# Designing a minibinder for a putative exported protein from Bordetella

Target sequence: MRADRHAWLLAACLAPALAAAGPLRVENRLAECVRVQPGLRSVEHNVVLQRFDLTVVRPIGDCGCKSALVAYQASVVREDGTRGASQSGVFGAMRSGPRILPLASDAALLGERPVALGLGCAPAD

Starting binder: MKISKEEAEEIVKDMEPEKAERVLRLYDNQLEYNKKRGKKGVTLLIILALAVIAKEVDDELYVFDFQ

The two are predicted to dock like this:
């Protein structure tokens, strides 16, 4: 007769969080110098863009870089364990603040798969 | 499809002038980066990505290797 615990609706409901894009695994070889906090991933003009906040704890020259530029490499991780390179580039790391990086030039390349984002020193030019 | 500097200017003409100027500086950086790697020109996809970046992020260098 009393079985009614409705209460629990918390419900809450989190929305389907997953709506968030697939997971991002940051492989940061400069971790003693910069930190990365991932933010929103979006698709614009069929390009997958990953936002993150960069915190510069100390200049990346203290981590062995020859410049203030960080190279990134994004790879999709497929279910069968293989990785495919999808996008790379270079961004400035002299100051803390937001960054946006393309992870892929075609959203279908990533789908909902994990992306590994590697960070390291850019080649000196 | 490669985009000339004049075509890039047309693409960003409706942006706020300061942000449009930032896109065009990033375009020049990208063109120089591509030249050093034996690539010719800058693609439309790169320009579109730079425009998004310029609207949300200031004063940082970016160059990309789109495949």
């Amino acid at each position: 007769m009393r079985a009614d615990r409705h209460a629990w609706l918390l419900a809450a409901c989190l929305a389907p969080a997953l709506a968030a894009a697939g997971p991002l695994r940051v492989e940061n070889r400069l971790a003693e110098c910069v930190r990365v906090q991932p933010g929103l991933r979006s698709v614009e003009h069929n390009v997958v863009l990953q936002r993150f906040d960069l915190t510069v704890v100390r200049p990346i020259g203290d981590c062995g870089c020859k410049s203030a530029l960080v190279a990134y490499q994004a790879s999709v991780v497929r279910e069968d364990g293989t990785r495919g390179a999808s996008q790379s580039g270079v961004f400035g790391a002299m100051r803390s603040g937001p960054r946006i990086l393309p992870l892929a030039s075609d959203a279908a390349l990533l789908g909902e798969r994990p992306v590994a984002l590697g960070l390291g020193c850019a080649p000196a030019d | 499809m490669k985009i000339s500097k004049e075509e890039a200017e047309e693409i960003v003409k409706d942006m706020e002038p300061e942000k449009a100027e930032r896109v065009l500086r990033l375009y020049d950086n990208q063109l120089e980066y591509n030249k050093k790697r034996g690539k010719k020109g800058v693609t439309l996809l790169i320009i579109l990505a730079l425009a998004v970046i310029a609207k949300e992020v200031d004063d940082e260098l970016y160059v990309f290797d789109f495949q």

All structures and binding outcomes described here are computed, and none is measured.

## The binder's strand and its neighbours

Problem: The starting binder is the first template. Its L61 touches target L69 and shares a backbone hydrogen bond with target G92. What does L to T at position 61 do?

Solution: The mutation is predicted to be neutral, so the template stays. T61 trades contact with L69 for contact with G92 and keeps the hydrogen bond, suggesting that leucine's bulk is dispensable.

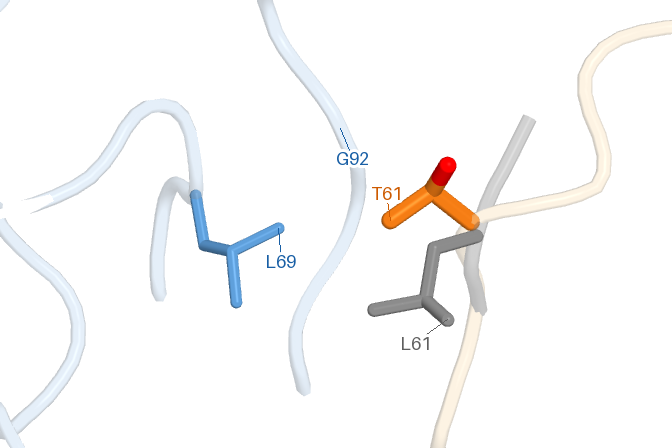
L to T at position 61 beside target L69 and G92, with the old side chain gray, the new one orange and target residues blue. Dashes in these pictures mark polar contacts in a single prediction; the text goes by what most predictions agree on, which may be fewer bonds.

Problem: In the binder's strand, F64 rests against target Y72 and P102. How does F to P at position 64 fare?

Solution: It is predicted to be strongly deleterious, and the binder cannot be placed reliably. Proline lacks both an aromatic ring and a backbone NH, so packing and strand geometry probably suffer.

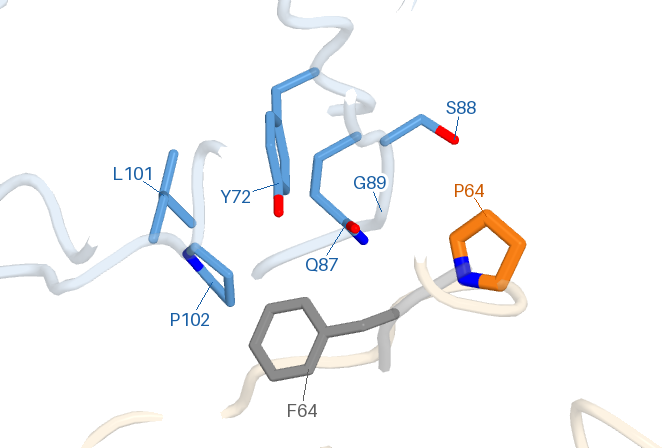
F to P at position 64, overlaid on the template's pose near target Y72 and P102.

Problem: Binder V52 meets target E44 and L49, F64 meets Y72 and P102, and F66 meets Q87 and P102. What follows from V to W at position 52, F to Q at position 64 and F to H at position 66?

Solution: A large predicted loss follows, with no dependable bound structure. Making both phenylalanine sites more polar may weaken packing, but no single mutation can be blamed.

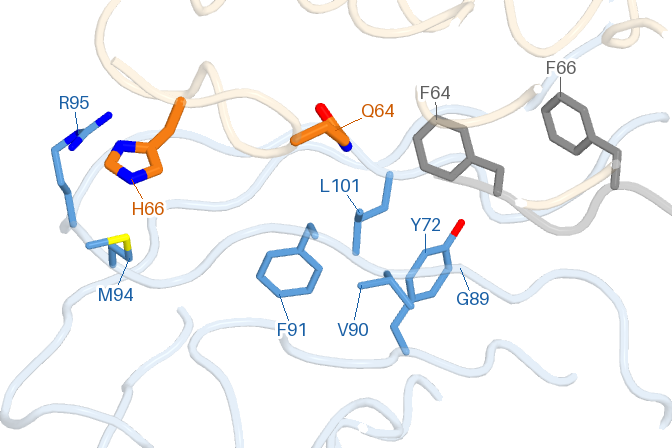
F to Q at position 64 and F to H at position 66, overlaid on the template's pose with target Y72, V90 and F91.

Problem: What about F to W at position 64 alone, changing the ring that faces target Y72 and P102?

Solution: This is predicted to be strongly deleterious. W64 retains both partners, but binder Y62 loses target L101. The larger ring may disturb the neighbouring fit, though the contacts hardly explain so large an effect.

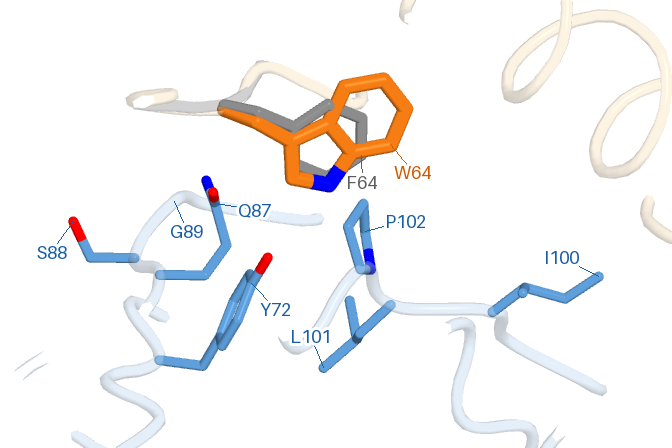
F to W at position 64 beside target Y72, L101 and P102.

Problem: Binder L61 contacts target L69 and G92, F64 contacts Y72 and P102, and Q67 has no stable partner. How do L to D at position 61, F to W at position 64 and Q to R at position 67 perform?

Solution: The predicted loss is large. D61 and W64 keep the old contacts, W64 adds a hydrogen bond to Y72, and R67 grazes target A85, S86 and S105. Tryptophan, already unfavorable alone, could account for the result.

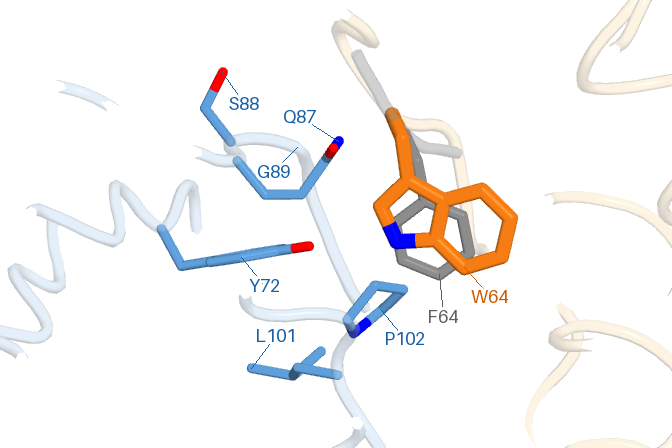
F to W at position 64 in the triple variant, near target Y72 and P102.

## The helices and the strand

Problem: In the binder's third helix, A49 grazes target P102, while E56 forms a salt bridge with target R51, touches I100 and lies near the like-charged E44. What comes of A to I at position 49 with E to F at position 56?

Solution: The pair is predicted to be strongly deleterious, leaving the binding mode uncertain. Losing the salt bridge and crowding position 49 are both plausible causes.

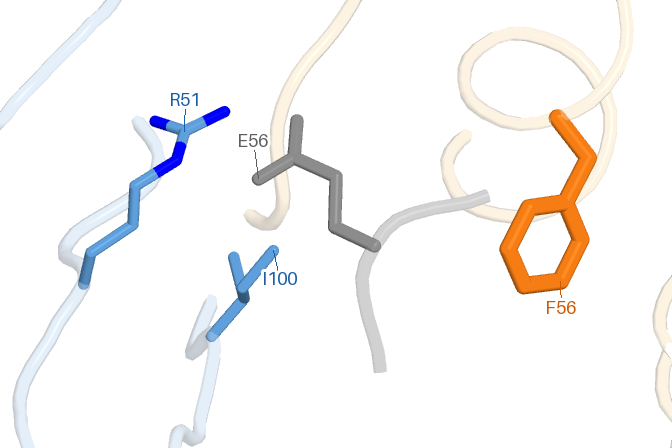
E to F at position 56, overlaid on the template's pose near target R51 and I100.

Problem: Binder K36, in the second helix, brushes target D125; Y62 touches target F91 and L101, and F64 touches Y72 and P102. What results from K to Y at position 36, Y to Q at position 62 and F to M at position 64?

Solution: A large predicted loss results, without a trustworthy placement. Removing two aromatic rings from the strand may be responsible, although the mutations are not separated.

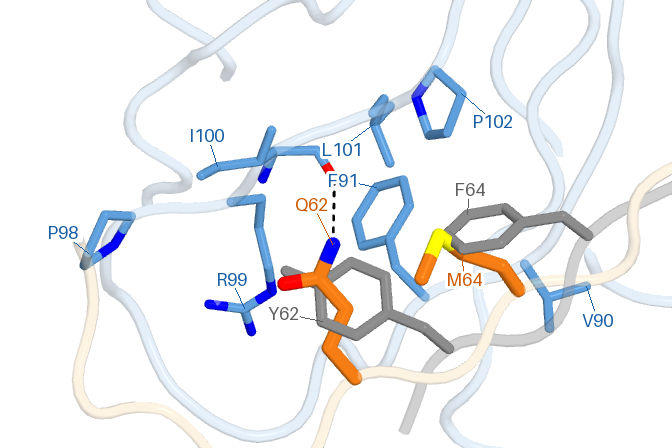
Y to Q at position 62 and F to M at position 64, near target F91, L101 and P102.

Problem: Binder Y62 lies against target F91 and L101. What does Y to V at position 62 do?

Solution: It is predicted to be beneficial, and this variant becomes the template. V62 only skims target V90, F91, I100 and L101. Binder F66 gains target V47, F64 loses Y72, and E56 leaves the like-charged E44. Valine's preference for strands may contribute.

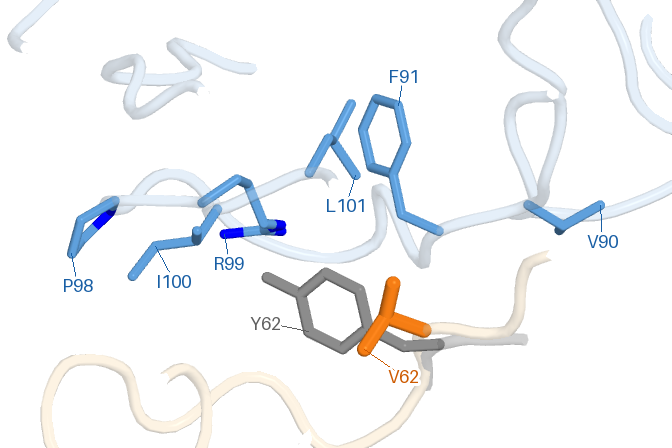
Y to V at position 62 among target V90, F91, I100 and L101.

Problem: Binder F64 now touches target P102, D65 makes backbone hydrogen bonds with Q87 and S88, and Q67 brushes S86 and Q87. How do F to Q at position 64, D to T at position 65 and Q to H at position 67 fare?

Solution: They are predicted to be strongly deleterious, and no reliable complex emerges. This fits a need for F64 without isolating it.

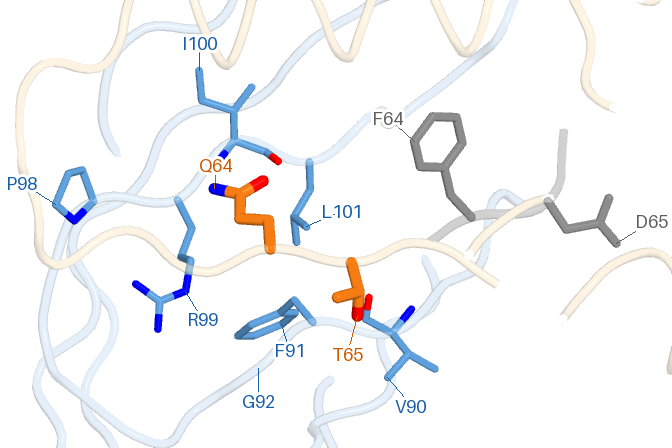
F to Q at position 64 and D to T at position 65, overlaid on the template's pose with target V90, F91 and L101.

Problem: Binder L45, in the third helix, contacts target H45, V47 and S105. What is the effect of L to P at position 45?

Solution: The effect is a predicted loss. P45 only grazes V47, and binder F66 loses that partner, although F64 regains target Y72. Reduced packing may be the cost in this template.

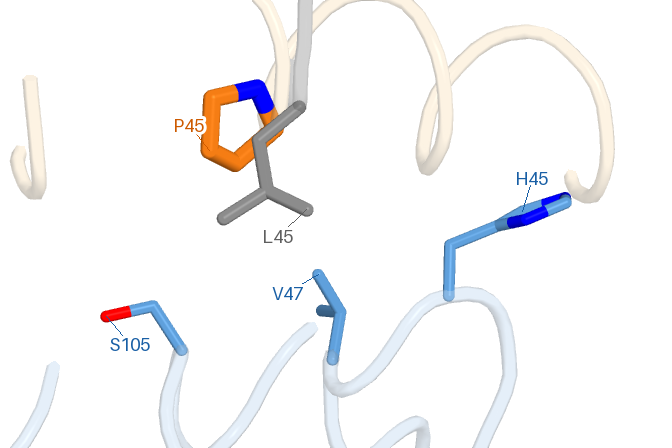
L to P at position 45 beside target H45, V47 and S105.

Problem: Binder L45 contacts target H45, V47 and S105, loop residue D58 has no lasting partner, and V62 skims the target around F91 and L101. What happens with L to P at position 45, D to P at position 58 and V to Y at position 62?

Solution: A predicted gain makes this the template. P45 touches target S105, P58 meets P98, and Y62 meets F91, R99 and L101. Binder E60 gains a salt bridge to target R95. P58 may steady the loop, since the other mutations look unfavorable separately, but it is never tested alone.

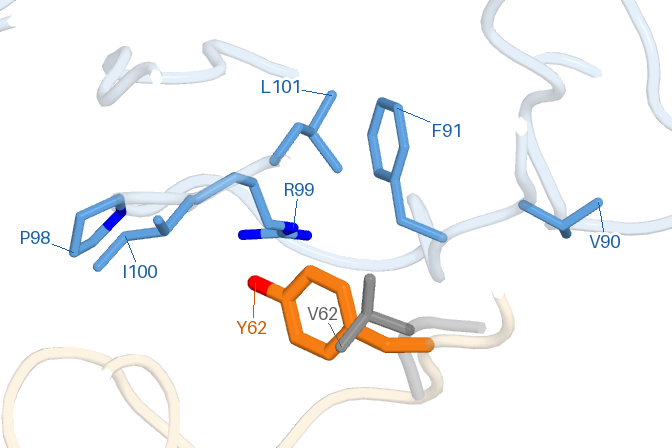
V to Y at position 62 beside target F91, R99 and L101.

## The connecting loop and its flanks

Problem: Binder L61 now has only its backbone hydrogen bond with target G92. What does L to P at position 61 bring?

Solution: It brings a predicted loss. P61 keeps the bond and leans against G92, while binder E60 loses packing against target R95, perhaps because the loop is constrained differently.

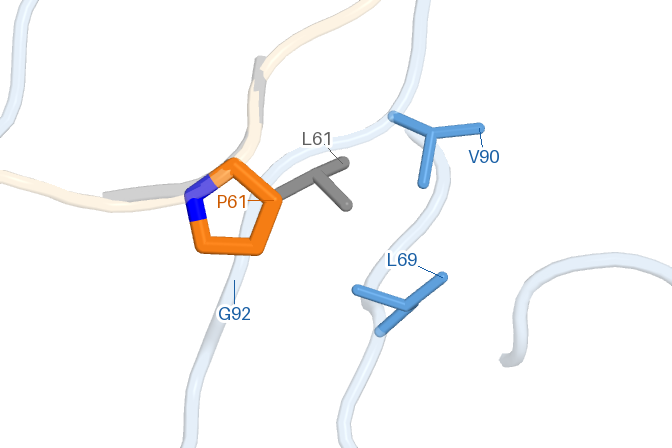
L to P at position 61 near target L69, V90 and G92.

Problem: Binder V57 nestles against target P98, R99 and I100. How does V to W at position 57 fare?

Solution: It is predicted to be strongly deleterious. W57 finds no stable partner, and binder P58 loses target P98, although L61 regains L69. Tryptophan is probably too large for this site.

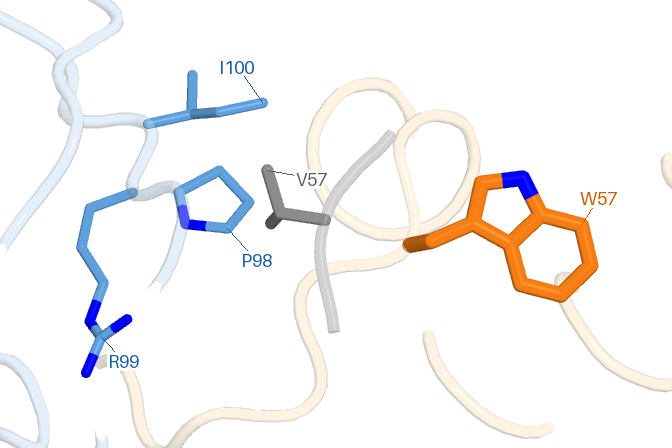
V to W at position 57 with target P98, R99 and I100.

Problem: Binder P45 touches target S105, E60 forms salt bridges with R95 and R99, and V63 pairs with V90. What follows from P to V at position 45, E to K at position 60 and V to Y at position 63?

Solution: The predicted loss is large. V45 adds target V47 and Y63 retains V90, but K60 disengages and binder F66 loses target Q87 and P102. Charge reversal beside two arginines is a likely contributor, even though binder D59 picks up a salt bridge to R99.

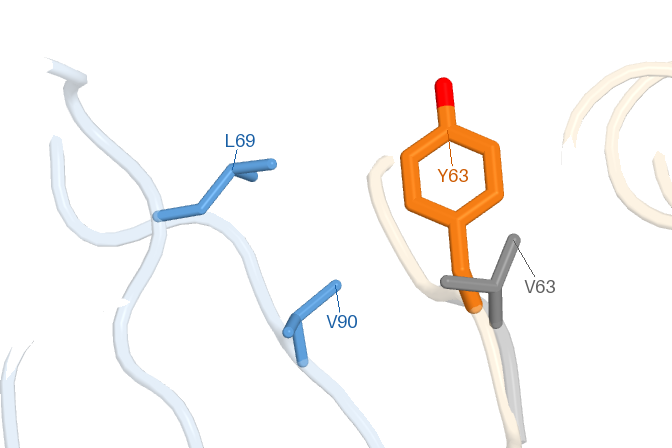
V to Y at position 63 near target L69 and V90.

Problem: Binder V57 contacts target P98, R99 and I100, while F66 contacts Q87, P102 and S105. What do V to F at position 57 and F to Y at position 66 do?

Solution: Together they are predicted to be deleterious. F57 keeps the old partners and adds target R51, but binder E56 loses I100 and Y66 makes no lasting contact. Crowding at 57 or the added hydroxyl at 66 could be responsible.

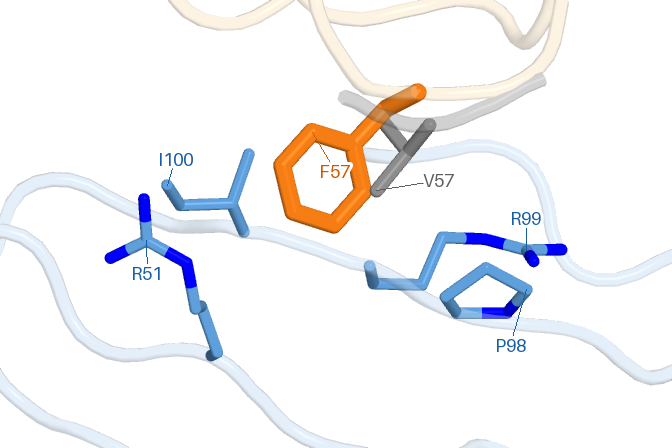
V to F at position 57 among target R51, P98, R99 and I100.

## The third helix and the strand

Problem: Binder I53 touches target I100, and F66 touches Q87, P102 and S105. What comes of I to Y at position 53 with F to Y at position 66?

Solution: The variant is predicted to be neutral and is not kept. Y53 hydrogen-bonds to target S42 and E44 and contacts L49, R51 and I100, while binder I46 gains V47, Q87 and P102. Y66 only skims the target around Q87, so gains and losses may cancel.

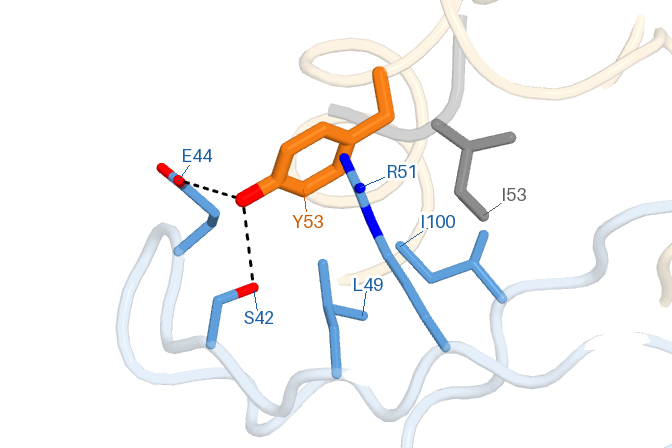
I to Y at position 53 near target S42, E44 and I100, with the template overlaid on the new pose.

Problem: Binder Y62 meets target F91, R99 and L101, and F64 meets Y72 and P102. How do Y to Q at position 62 and F to Q at position 64 perform?

Solution: They give a large predicted loss. The binder shifts, Q62 disengages and Q64 moves to target F91. Polar, flexible glutamines probably cannot anchor the strand on this largely hydrophobic surface.

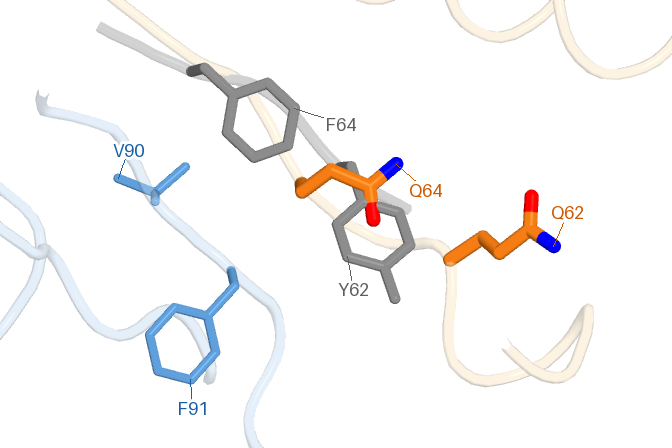
Y to Q at position 62 and F to Q at position 64 near target V90 and F91, with the template overlaid on the new pose.

Problem: Binder L61 and V63 share backbone hydrogen bonds with target G92 and V90 respectively, and V63 also rests against V90. What results from L to P at position 61 with V to K at position 63?

Solution: The pair is predicted to be beneficial and enters the template. Both bonds persist, P61 touches target L69 and G92, and K63 still rests against V90. Because P61 alone is unfavorable on the same template, K63 appears to make the difference, though its unchanged contacts do not explain why.

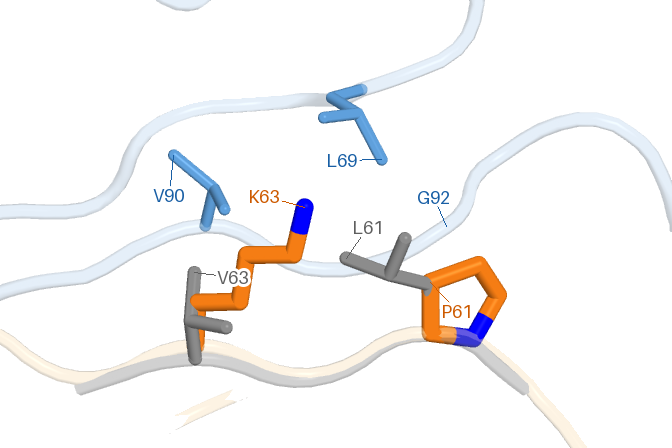
L to P at position 61 and V to K at position 63 beside target L69, V90 and G92.

Problem: Binder I46, in the third helix, lightly brushes target Q87. What does I to S at position 46 do?

Solution: It is predicted to be deleterious. S46 has no stable partner, and binder F64 loses target Y72. Isoleucine may support the helix and nearby strand in a way that small, polar serine cannot.

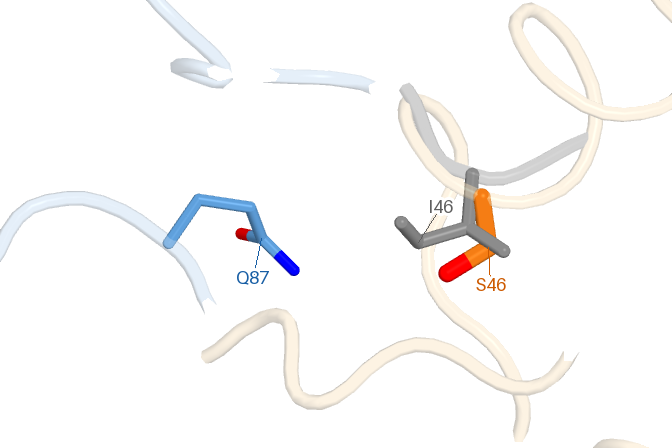
I to S at position 46 near target Q87.

## The whole interface

The best design, a large predicted gain over the start, carries L to P at position 45, D to P at position 58, L to P at position 61 and V to K at position 63.

Final binder: MKISKEEAEEIVKDMEPEKAERVLRLYDNQLEYNKKRGKKGVTLPIILALAVIAKEVPDEPYKFDFQ

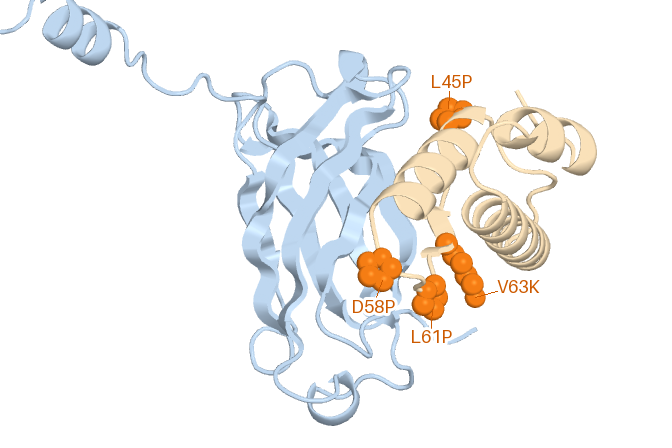
The final complex, with the target pale blue, the binder pale orange and side chains that differ from the start as orange spheres.

The predictions favor a binder whose backbone at positions 61, 63 and 65 pairs with target G92, V90 and S88, with phenylalanine at 64 against target Y72 and P102 and tyrosine or valine at 62. They favor compact valine at 57 beside target P98, and glutamates at 56 and 60 facing target R51, R95 and R99. The preferred helix keeps hydrophobic side chains at 46, 48, 49, 52 and 53. Prolines at 45, 58 and 61 and lysine at 63 are supported only in combination.

The predictions disfavor replacing F64, even with tryptophan, and placing tryptophan at 57 or serine at 46. Combined variants also caution against removing either interface glutamate or putting glutamine at 62.